# Mutating a minibinder against bleomycin resistance protein

The target is bleomycin resistance protein from Pseudomonadota.

Target sequence: MSIQPFIRCNDITVSLPFYTEVLDFNTLQAPDPDPTSFMSMYAFLERDGDRVHLSQHAGDGVFGNVIYVNVTNLDEVYKGFTNNGLTVKDKAGITMQPVEQTWGMKEFSVADPDGNRLTFGQDL

Starting binder sequence: SEKQKELLEFFKKLFREELEKVKKIVKEKGKEYISDKEIFDLVIYAVSRVYRVALIAVIDGKDYSKEEVKKAIEEAKKEALEKFLSL

Modelled complex:
Amino acid sequence: MSIQPFIRCNDITVSLPFYTEVLDFNTLQAPDPDPTSFMSMYAFLERDGDRVHLSQHAGDGVFGNVIYVNVTNLDEVYKGFTNNGLTVKDKAGITMQPVEQTWGMKEFSVADPDGNRLTFGQDL
Amino acid sequence: SEKQKELLEFFKKLFREELEKVKKIVKEKGKEYISDKEIFDLVIYAVSRVYRVALIAVIDGKDYSKEEVKKAIEEAKKEALEKFLSL
């Protein structure tokens, strides 16, 4: 069994490049550039076998969702994101450099263009 | 993949058909004040919910049933219409 979260976005033409170019997701199904298509507001993505749905549809979730991603090579993942242009912003509990937490995880967080968060964590 | 391409084309056809069906229902119920955009958004939501299930199956190398797809779209459309037309 697998979990495939939905990530709500305001503008898929902004969010898609963030996920594919900065966070290195691959596209399994691209949005249709024709705005009258039923597929103009949705994408299906994967990274390292983890699948996510990216959607503008109001019924597909809320903004400010938090997704935890377990990884085995956190420092390399972080370095890859920053090399791809990830801007680390420190706003009230938002994106940070990797930190060893007191609960046995090393973690960093990423905020997407709409304020959804992905927290990447590795077991210490 | 070719199956993924075929699926998308099948759903594009279904979408156009369902859009016309919902326009008829809205007119038959005397709800012509409901905009074309609201009808479009309703049909997109109904069709795309079913599409995503079929898409995952096709990407995983599984088959899907066109009859089950049509039935699922009818159910999703009915849910949305009941909520939408209860105005």
């Amino acid at each position: 069994m697998s979990i495939q979260p939905f990530i709500r976005c305001n503008d898929i033409t902004v969010s898609l490049p963030f996920y594919t170019e900065v966070l290195d997701f691959n596209t399994l199904q691209a949005p249709d550039p024709d705005p009258t298509s039923f597929m103009s507001m949705y994408a299906f993505l994967e990274r390292d076998g983890d699948r996510v749905h990216l959607s503008q549809h109001a019924g597909d979730g809320v903004f400010g969702n938090v997704i935890y991603v377990n990884v085995t090579n956190l420092d390399e993942v972080y370095k890859g994101f920053t090399n791809n242009g990830l801007t680390v912003k420190d706003k009230a509990g938002i994106t940070m450099q990797p930190v060893e937490q007191t609960w046995g995880m090393k973690e960093f967080s990423v905020a997407d263009p709409d304020g959804n968060r992905l927290t990447f964590g590795q077991d210490l | 993949s070719e199956k993924q391409k075929e699926l998308l084309e099948f759903f594009k056809k279904l979408f156009r058909e369902e859009l016309e069906k919902v326009k008829k229902i809205v007119k038959e119920k005397g709800k012509e004040y409901i905009s074309d955009k609201e009808i479009f958004d309703l049909v997109i939501y109904a069709v795309s919910r079913v599409y995503r299930v079929a898409l995952i199956a096709v990407i995983d190398g599984k088959d899907y049933s066109k009859e089950e797809v049509k039935k699922a779209i009818e159910e999703a459309k009915k849910e949305a219409l009941e909520k939408f037309l209860s105005l």

All structures and mutation effects here are computed predictions, not measurements.

## Tyr51→His

What is the predicted binding outcome of Tyr51→His? A large reduction, so the starting design remains the running best.

On the binder's second helix, Tyr51 hydrogen-bonds to target Gln29 and rests against target Phe38 and Met39. With histidine, no reliable complex is predicted. The smaller, more polar ring may be unable to span these partners.

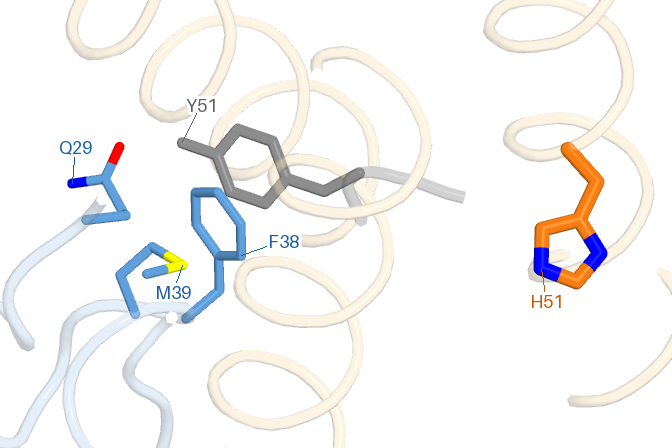
Tyr51→His overlaid on the earlier pose, with the old side chain gray, the new one orange, and target Gln29, Phe38 and Met39 blue. Here and below, any dashes link polar atoms that lie close in one sampled model; the text counts only contacts that most of the models share.

## Phe11→Ile and Phe15→Tyr

True or false: Phe11→Ile with Phe15→Tyr would boost predicted affinity. False; it falls sharply, and neither mutation is kept.

Both phenylalanines project from the binder's first helix onto target Phe38. The mutant cannot be placed with confidence. Removing one ring and adding a hydroxyl to the other could disturb this nonpolar cluster, but the pair does not reveal which change matters.

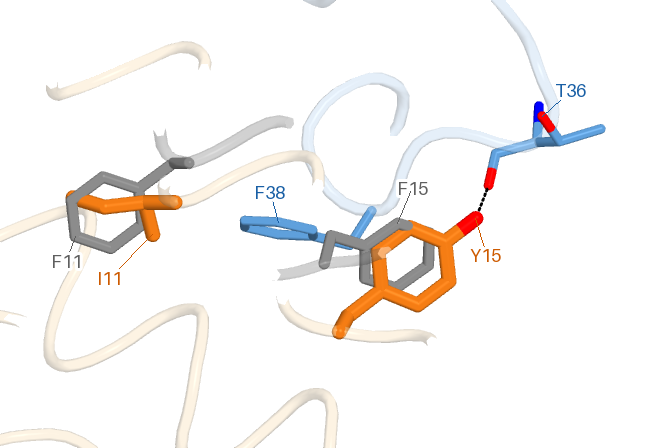
Phe11→Ile and Phe15→Tyr beside target Thr36 and Phe38.

## Leu8→Tyr and Ile59→Leu

Is any binding penalty expected from Leu8→Tyr with Ile59→Leu? Yes, a heavy one, and both are dropped.

Binder Leu8, in the first helix, touches target Phe38 and Met39, while binder Ile59, in the second, meets target Leu28 and Phe44. The mutant's position is too uncertain to assign new contacts. Tyrosine's bulk, leucine's different branching or both may spoil the fit.

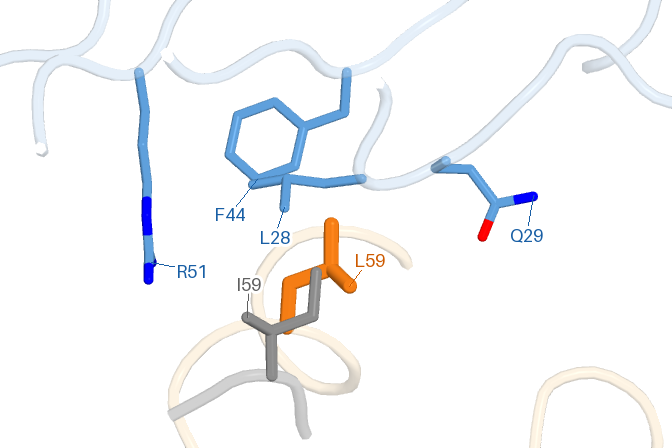
Ile59→Leu with target Leu28, Gln29, Phe44 and Arg51.

## Ile44→Asp

How would Ile44→Asp change the modelled interaction? It would weaken it greatly, so the running best is unchanged.

Ile44, on the binder's second helix, lies against target Phe38 and His57. Aspartate leaves no dependable bound structure, plausibly because it removes nonpolar surface and puts a charge beside an aromatic ring, where shedding water is costly.

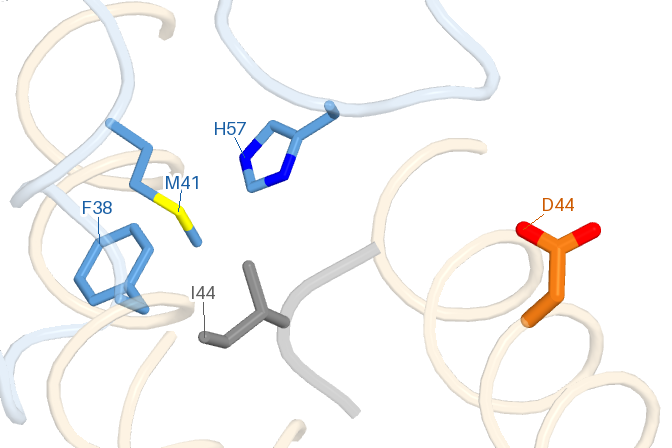
Ile44→Asp overlaid on the earlier pose, near target Phe38, Met41 and His57.

## Ser48→Met and Ile73→Val

Does the mutant with Ser48→Met and Ile73→Val improve predicted binding? Yes, and it becomes the running best, carrying both mutations forward.

Ser48, on the binder's second helix, only grazes target Phe38 and His57. Methionine's longer, flexible, nonpolar side chain settles against target Phe38, Met39 and Tyr42. Binder position 73, on the third helix, has no consistent target contact before or after. Met48 is therefore the likelier contributor, though neither mutation is tested alone.

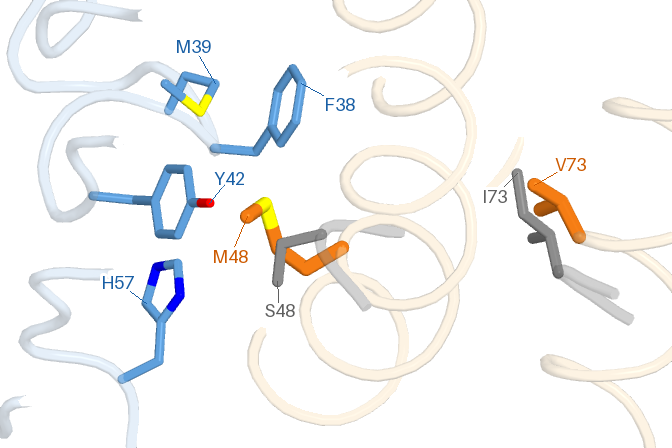
Ser48→Met and Ile73→Val, shown with target Phe38, Met39, Tyr42 and His57.

## Lys12→Glu and Met48→Asp

What happens to computed binding with Lys12→Glu and Met48→Asp? It declines, and the pair is set aside.

In the binder's first helix, Lys12 forms a salt bridge with target Asp32 and touches target Phe38. Glu12 loses the bridge, keeps the ring contact and hydrogen-bonds to target Ser37, while binder Arg16 gains a hydrogen bond to target Thr36. Binder Asp48 gives up methionine's packing and sits near the similarly charged target Asp60. Either site could account for the decline.

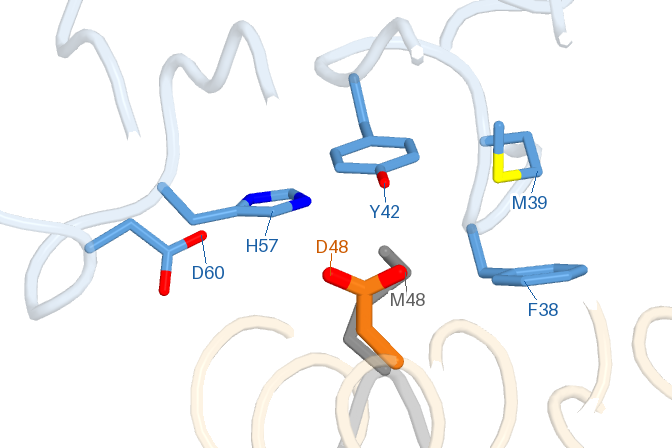
Met48→Asp among target Phe38, Met39, Tyr42, His57 and Asp60.

## Phe15→Asn and Met48→Arg

True or false: Phe15→Asn with Met48→Arg would raise expected affinity. False; it drops steeply, and the running best stands.

Binder Phe15 and Met48 both help cover target Phe38. Substituting a small amide and a long charged side chain yields no convincing complex. Loss of nonpolar cover is a reasonable explanation, although the two effects cannot be separated.

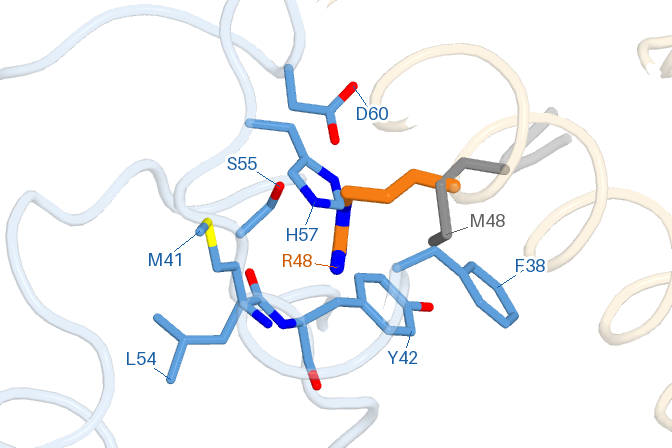
Met48→Arg overlaid on the earlier pose, with nearby target residues including Phe38, Tyr42, His57 and Asp60.

## Ile44→Ser

Does Ile44→Ser carry any predicted binding penalty? Yes, a large one, so the running best keeps isoleucine.

Binder Ile44 contacts target Phe38 and His57, and with serine the prediction finds no trustworthy docking arrangement. In this particular sequence, a small polar side chain apparently cannot replace that packing.

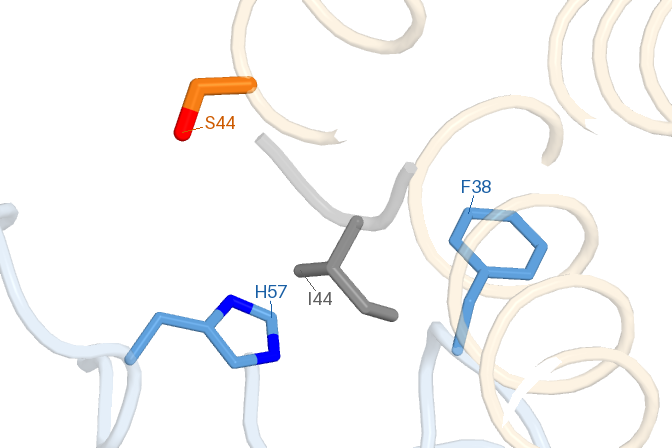
Ile44→Ser overlaid on the earlier pose, beside target Phe38 and His57.

## Lys12→Glu

How would Lys12→Glu alone change the predicted interaction? It would strengthen it, and this mutant becomes the running best.

Binder Glu12 trades the salt bridge with target Asp32 for a potentially repulsive pairing. However, it still touches target Phe38, and it both packs against and hydrogen-bonds to target Ser37. Binder Arg16 also gains packing and a hydrogen bond with target Thr36. These loop contacts seem to outweigh the charge mismatch.

The earlier Glu12 mutant differs from this one only by Met48→Asp, which pins its decline on the aspartate.

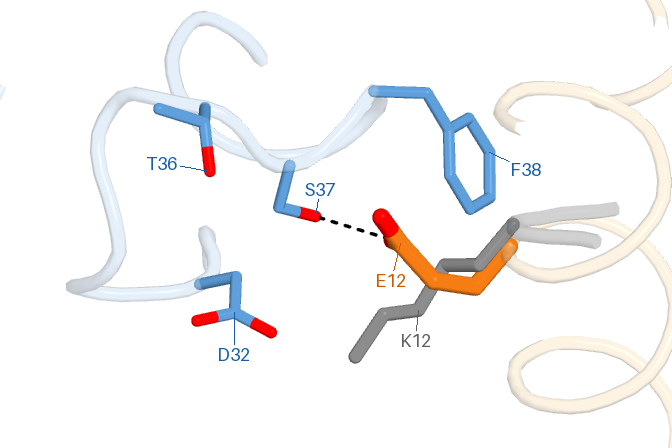
Lys12→Glu with target Asp32, Thr36, Ser37 and Phe38.

## Arg16→Leu and Leu55→Phe

Is Arg16→Leu with Leu55→Phe an improvement in modelled binding? No, it is a major regression, and neither is retained.

Arg16, on the binder's first helix, contacts target Thr36 and forms a salt bridge with target Asp34. Binder Leu55, on the second, lies against target Gln29 and Phe44. The mutant has no reliable placement. Leucine cannot make arginine's polar bonds, and phenylalanine may crowd its site, so either could be responsible.

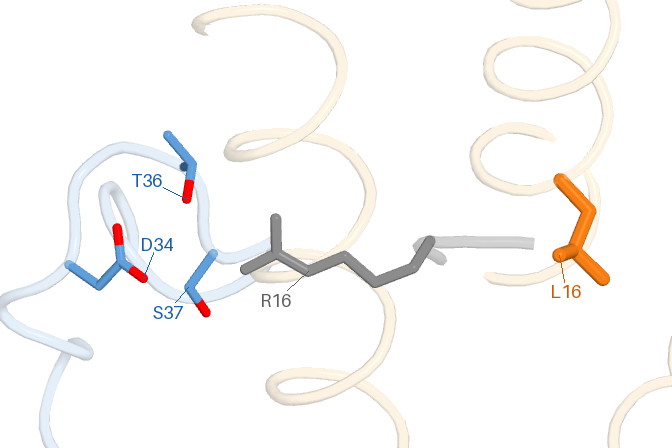
Arg16→Leu overlaid on the earlier pose, near target Asp34, Thr36 and Ser37.

## Val47→Trp

What binding outcome is expected from Val47→Trp? A large reduction, so valine stays.

Val47, on the binder's second helix, is one of several side chains around target Phe38. With tryptophan, the bound arrangement becomes uncertain. Its double ring is probably too large for a space that suits valine.

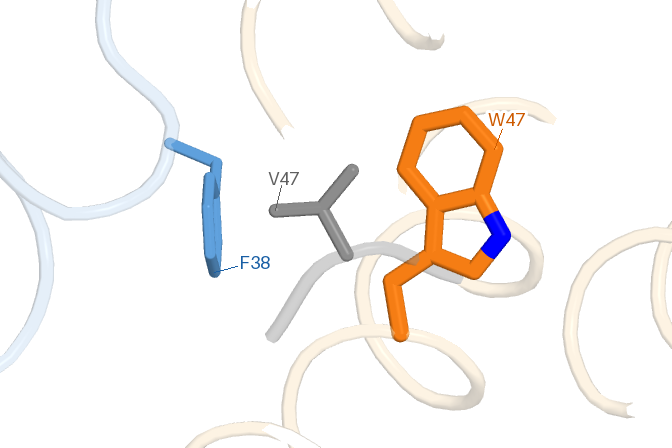
Val47→Trp next to target Phe38.

## Tyr51→Trp

True or false: Tyr51→Trp would boost computed affinity. False; it stays about level, and the running best retains tyrosine.

Binder Trp51 still meets target Phe38 and Met39, and replaces the hydrogen bond to target Gln29 with packing. Binder Met48 loses touch with target Met39. Taken with the histidine mutant, this suggests that a large aromatic surface matters more here than the hydrogen bond.

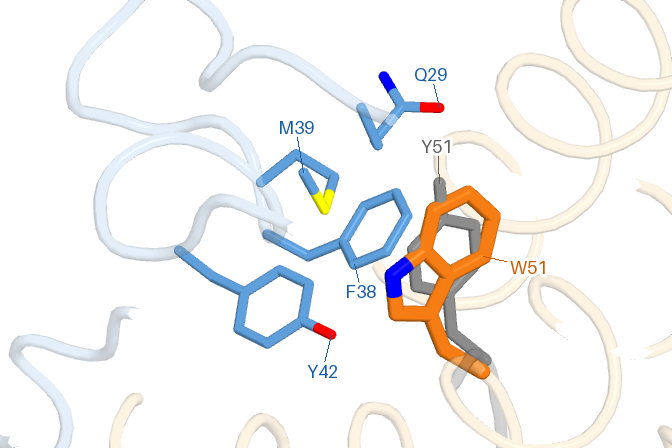
Tyr51→Trp with target Gln29, Phe38, Met39 and Tyr42.

## Ile44→Ser with Glu12 in place

Is any binding penalty predicted for Ile44→Ser in the present running best? None; it is a bonus, and Ser44 is carried forward.

Binder Ser44 keeps contact with target Phe38 but releases target His57. Neighbouring binder Tyr45 now leans on that histidine and hydrogen-bonds to the backbone of target Gly59, while binder Phe40 gains contact with target Ser37. The smaller residue may let its neighbours settle closer.

The same mutation fares far worse when the binder has Lys12, the only difference between the two mutants. Perhaps the loop contacts that accompany Glu12 make isoleucine's packing dispensable.

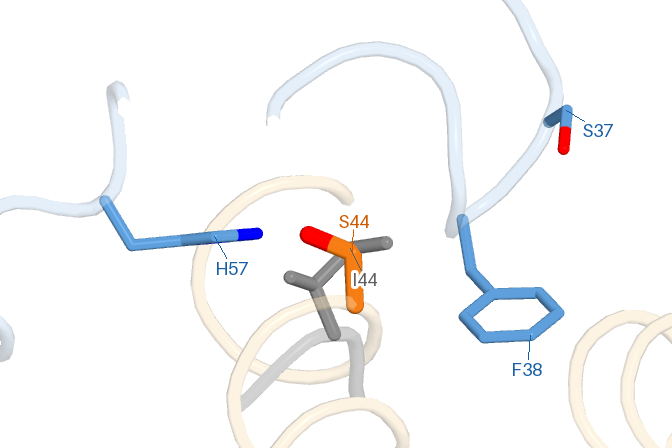
Ile44→Ser with target Ser37, Phe38 and His57.

## Leu55→Gln

How would Leu55→Gln alter the computed interaction? It would weaken it, so leucine remains.

Binder Leu55 rests on target Gln29 and Phe44. Glutamine keeps the latter contact and adds packing and a hydrogen bond with target Tyr42. Elsewhere, binder Leu8 shifts from target Phe38 to Gln29, and binder Glu12 is no longer close to target Asp32. The new bond apparently does not repay the cost of burying a polar group and disturbing the packing.

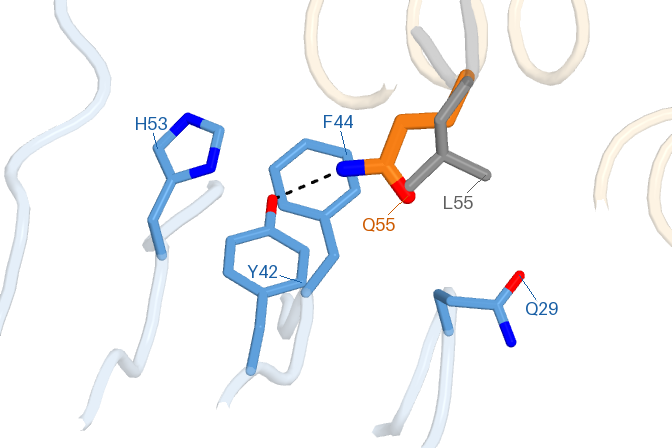
Leu55→Gln among target Gln29, Tyr42, Phe44 and His53.

## Leu42→Glu

Does the Leu42→Glu mutant improve predicted binding? No; it is neither clearly better nor worse, and is not adopted.

Although position 42 lies on the binder's second helix, neither leucine nor glutamate makes lasting contact with the target, which probably explains why the added charge matters little.

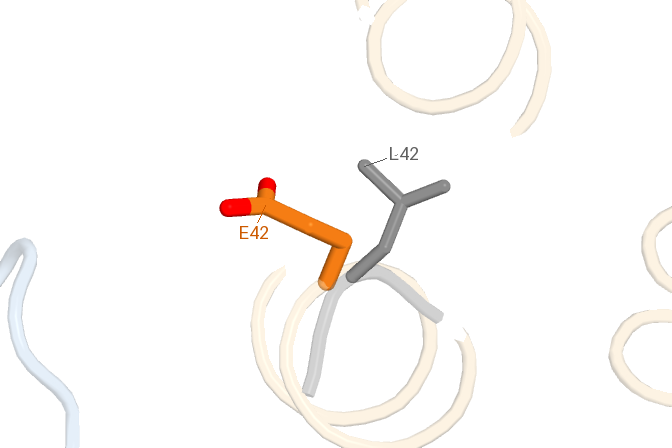
Leu42→Glu, with no target residue near enough to draw.

## Ser65→Asp

What is the modelled binding outcome of Ser65→Asp? No meaningful shift, so the running best keeps serine.

Position 65 sits in a binder loop, and neither side chain engages the target consistently. Exchanging small polar residues there presumably leaves the interface undisturbed.

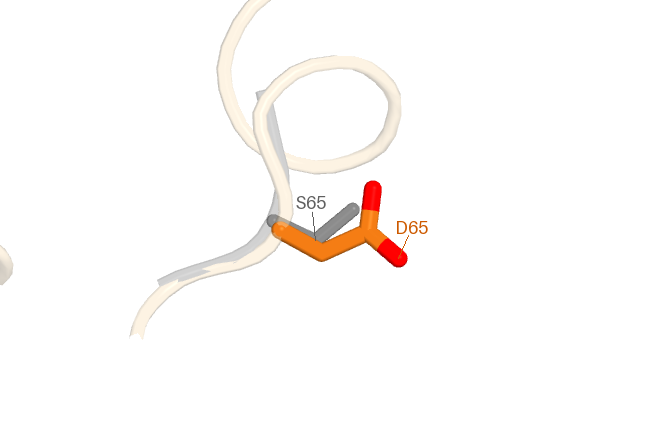
Ser65→Asp, with no target residue within drawing range.

## Phe11→Ile and Arg49→Lys

True or false: Phe11→Ile with Arg49→Lys would increase predicted affinity. False; it is roughly unchanged, and neither mutation is taken up.

Binder Ile11 touches target Phe38 as phenylalanine does. Position 49, on the binder's second helix, stays positive and has no stable target contact either way. This tolerance casts suspicion on Phe15→Tyr in the earlier Ile11 mutant, although the surrounding sequence has since changed.

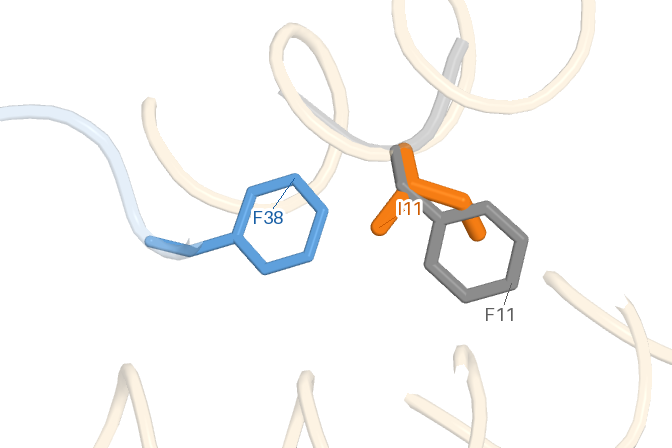
Phe11→Ile beside target Phe38.

## Arg52→Val

Is any binding penalty expected from Arg52→Val? Yes, a severe one, and arginine stays.

Arg52, on the binder's second helix, lies along target Phe6 and Tyr42 and forms a salt bridge with target Asp60. No credible complex emerges with valine, which lacks the charge and probably the reach for these contacts.

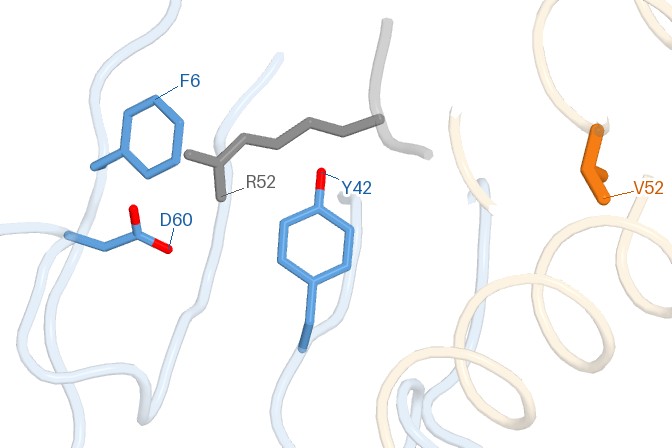
Arg52→Val overlaid on the earlier pose, near target Phe6, Tyr42 and Asp60.

## The overall best design

The best design carries Lys12→Glu, Ile44→Ser, Ser48→Met and Ile73→Val. Its predicted binding is far better than that of the starting design, and its interface is modelled with confidence.

Final binder sequence: SEKQKELLEFFEKLFREELEKVKKIVKEKGKEYISDKEIFDLVSYAVMRVYRVALIAVIDGKDYSKEEVKKAVEEAKKEALEKFLSL

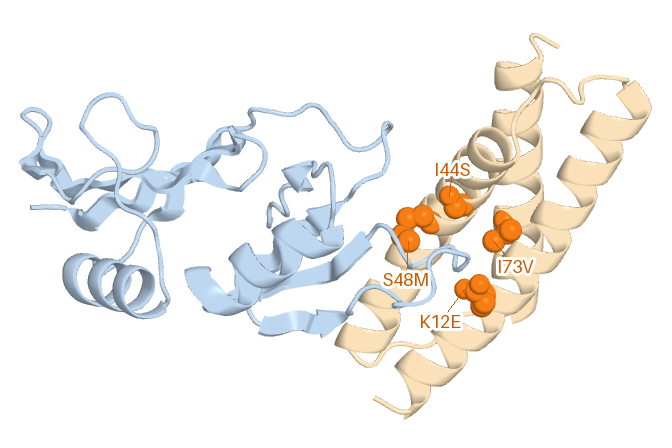
The final complex, with the target pale blue, the binder pale orange and side chains that differ from the start as orange spheres.

## What this target wants from a binder

The predictions favor a largely nonpolar cradle around target Phe38, built from binder Leu8, Phe11, Phe15, Val47, Met48 and Tyr51. Position 47 appears to need a compact side chain, 48 a long nonpolar one and 51 a large aromatic ring, while 11 can accept isoleucine in at least one setting. They also favor aliphatic residues against target Phe44, supplied by binder Leu55, Ile56 and Ile59, though only position 55 is tested alone.

Around these patches, the favored design pairs binder Arg52 with target Asp60 and binder Glu12 with target Ser37. With Glu12 present, a small serine at binder position 44 is preferred, and binder Tyr45 reaches target His57, Gly59 and Asp60. Binder Gln4 and Asp60 make further polar contacts whose importance is untested.

The predictions argue against aspartate at binder positions 44 and 48, tryptophan at 47, histidine at 51, valine at 52 and glutamine at 55. The single mutations away from the interface offer little, whereas an interface mutation can be worth revisiting once another part of the binder has changed.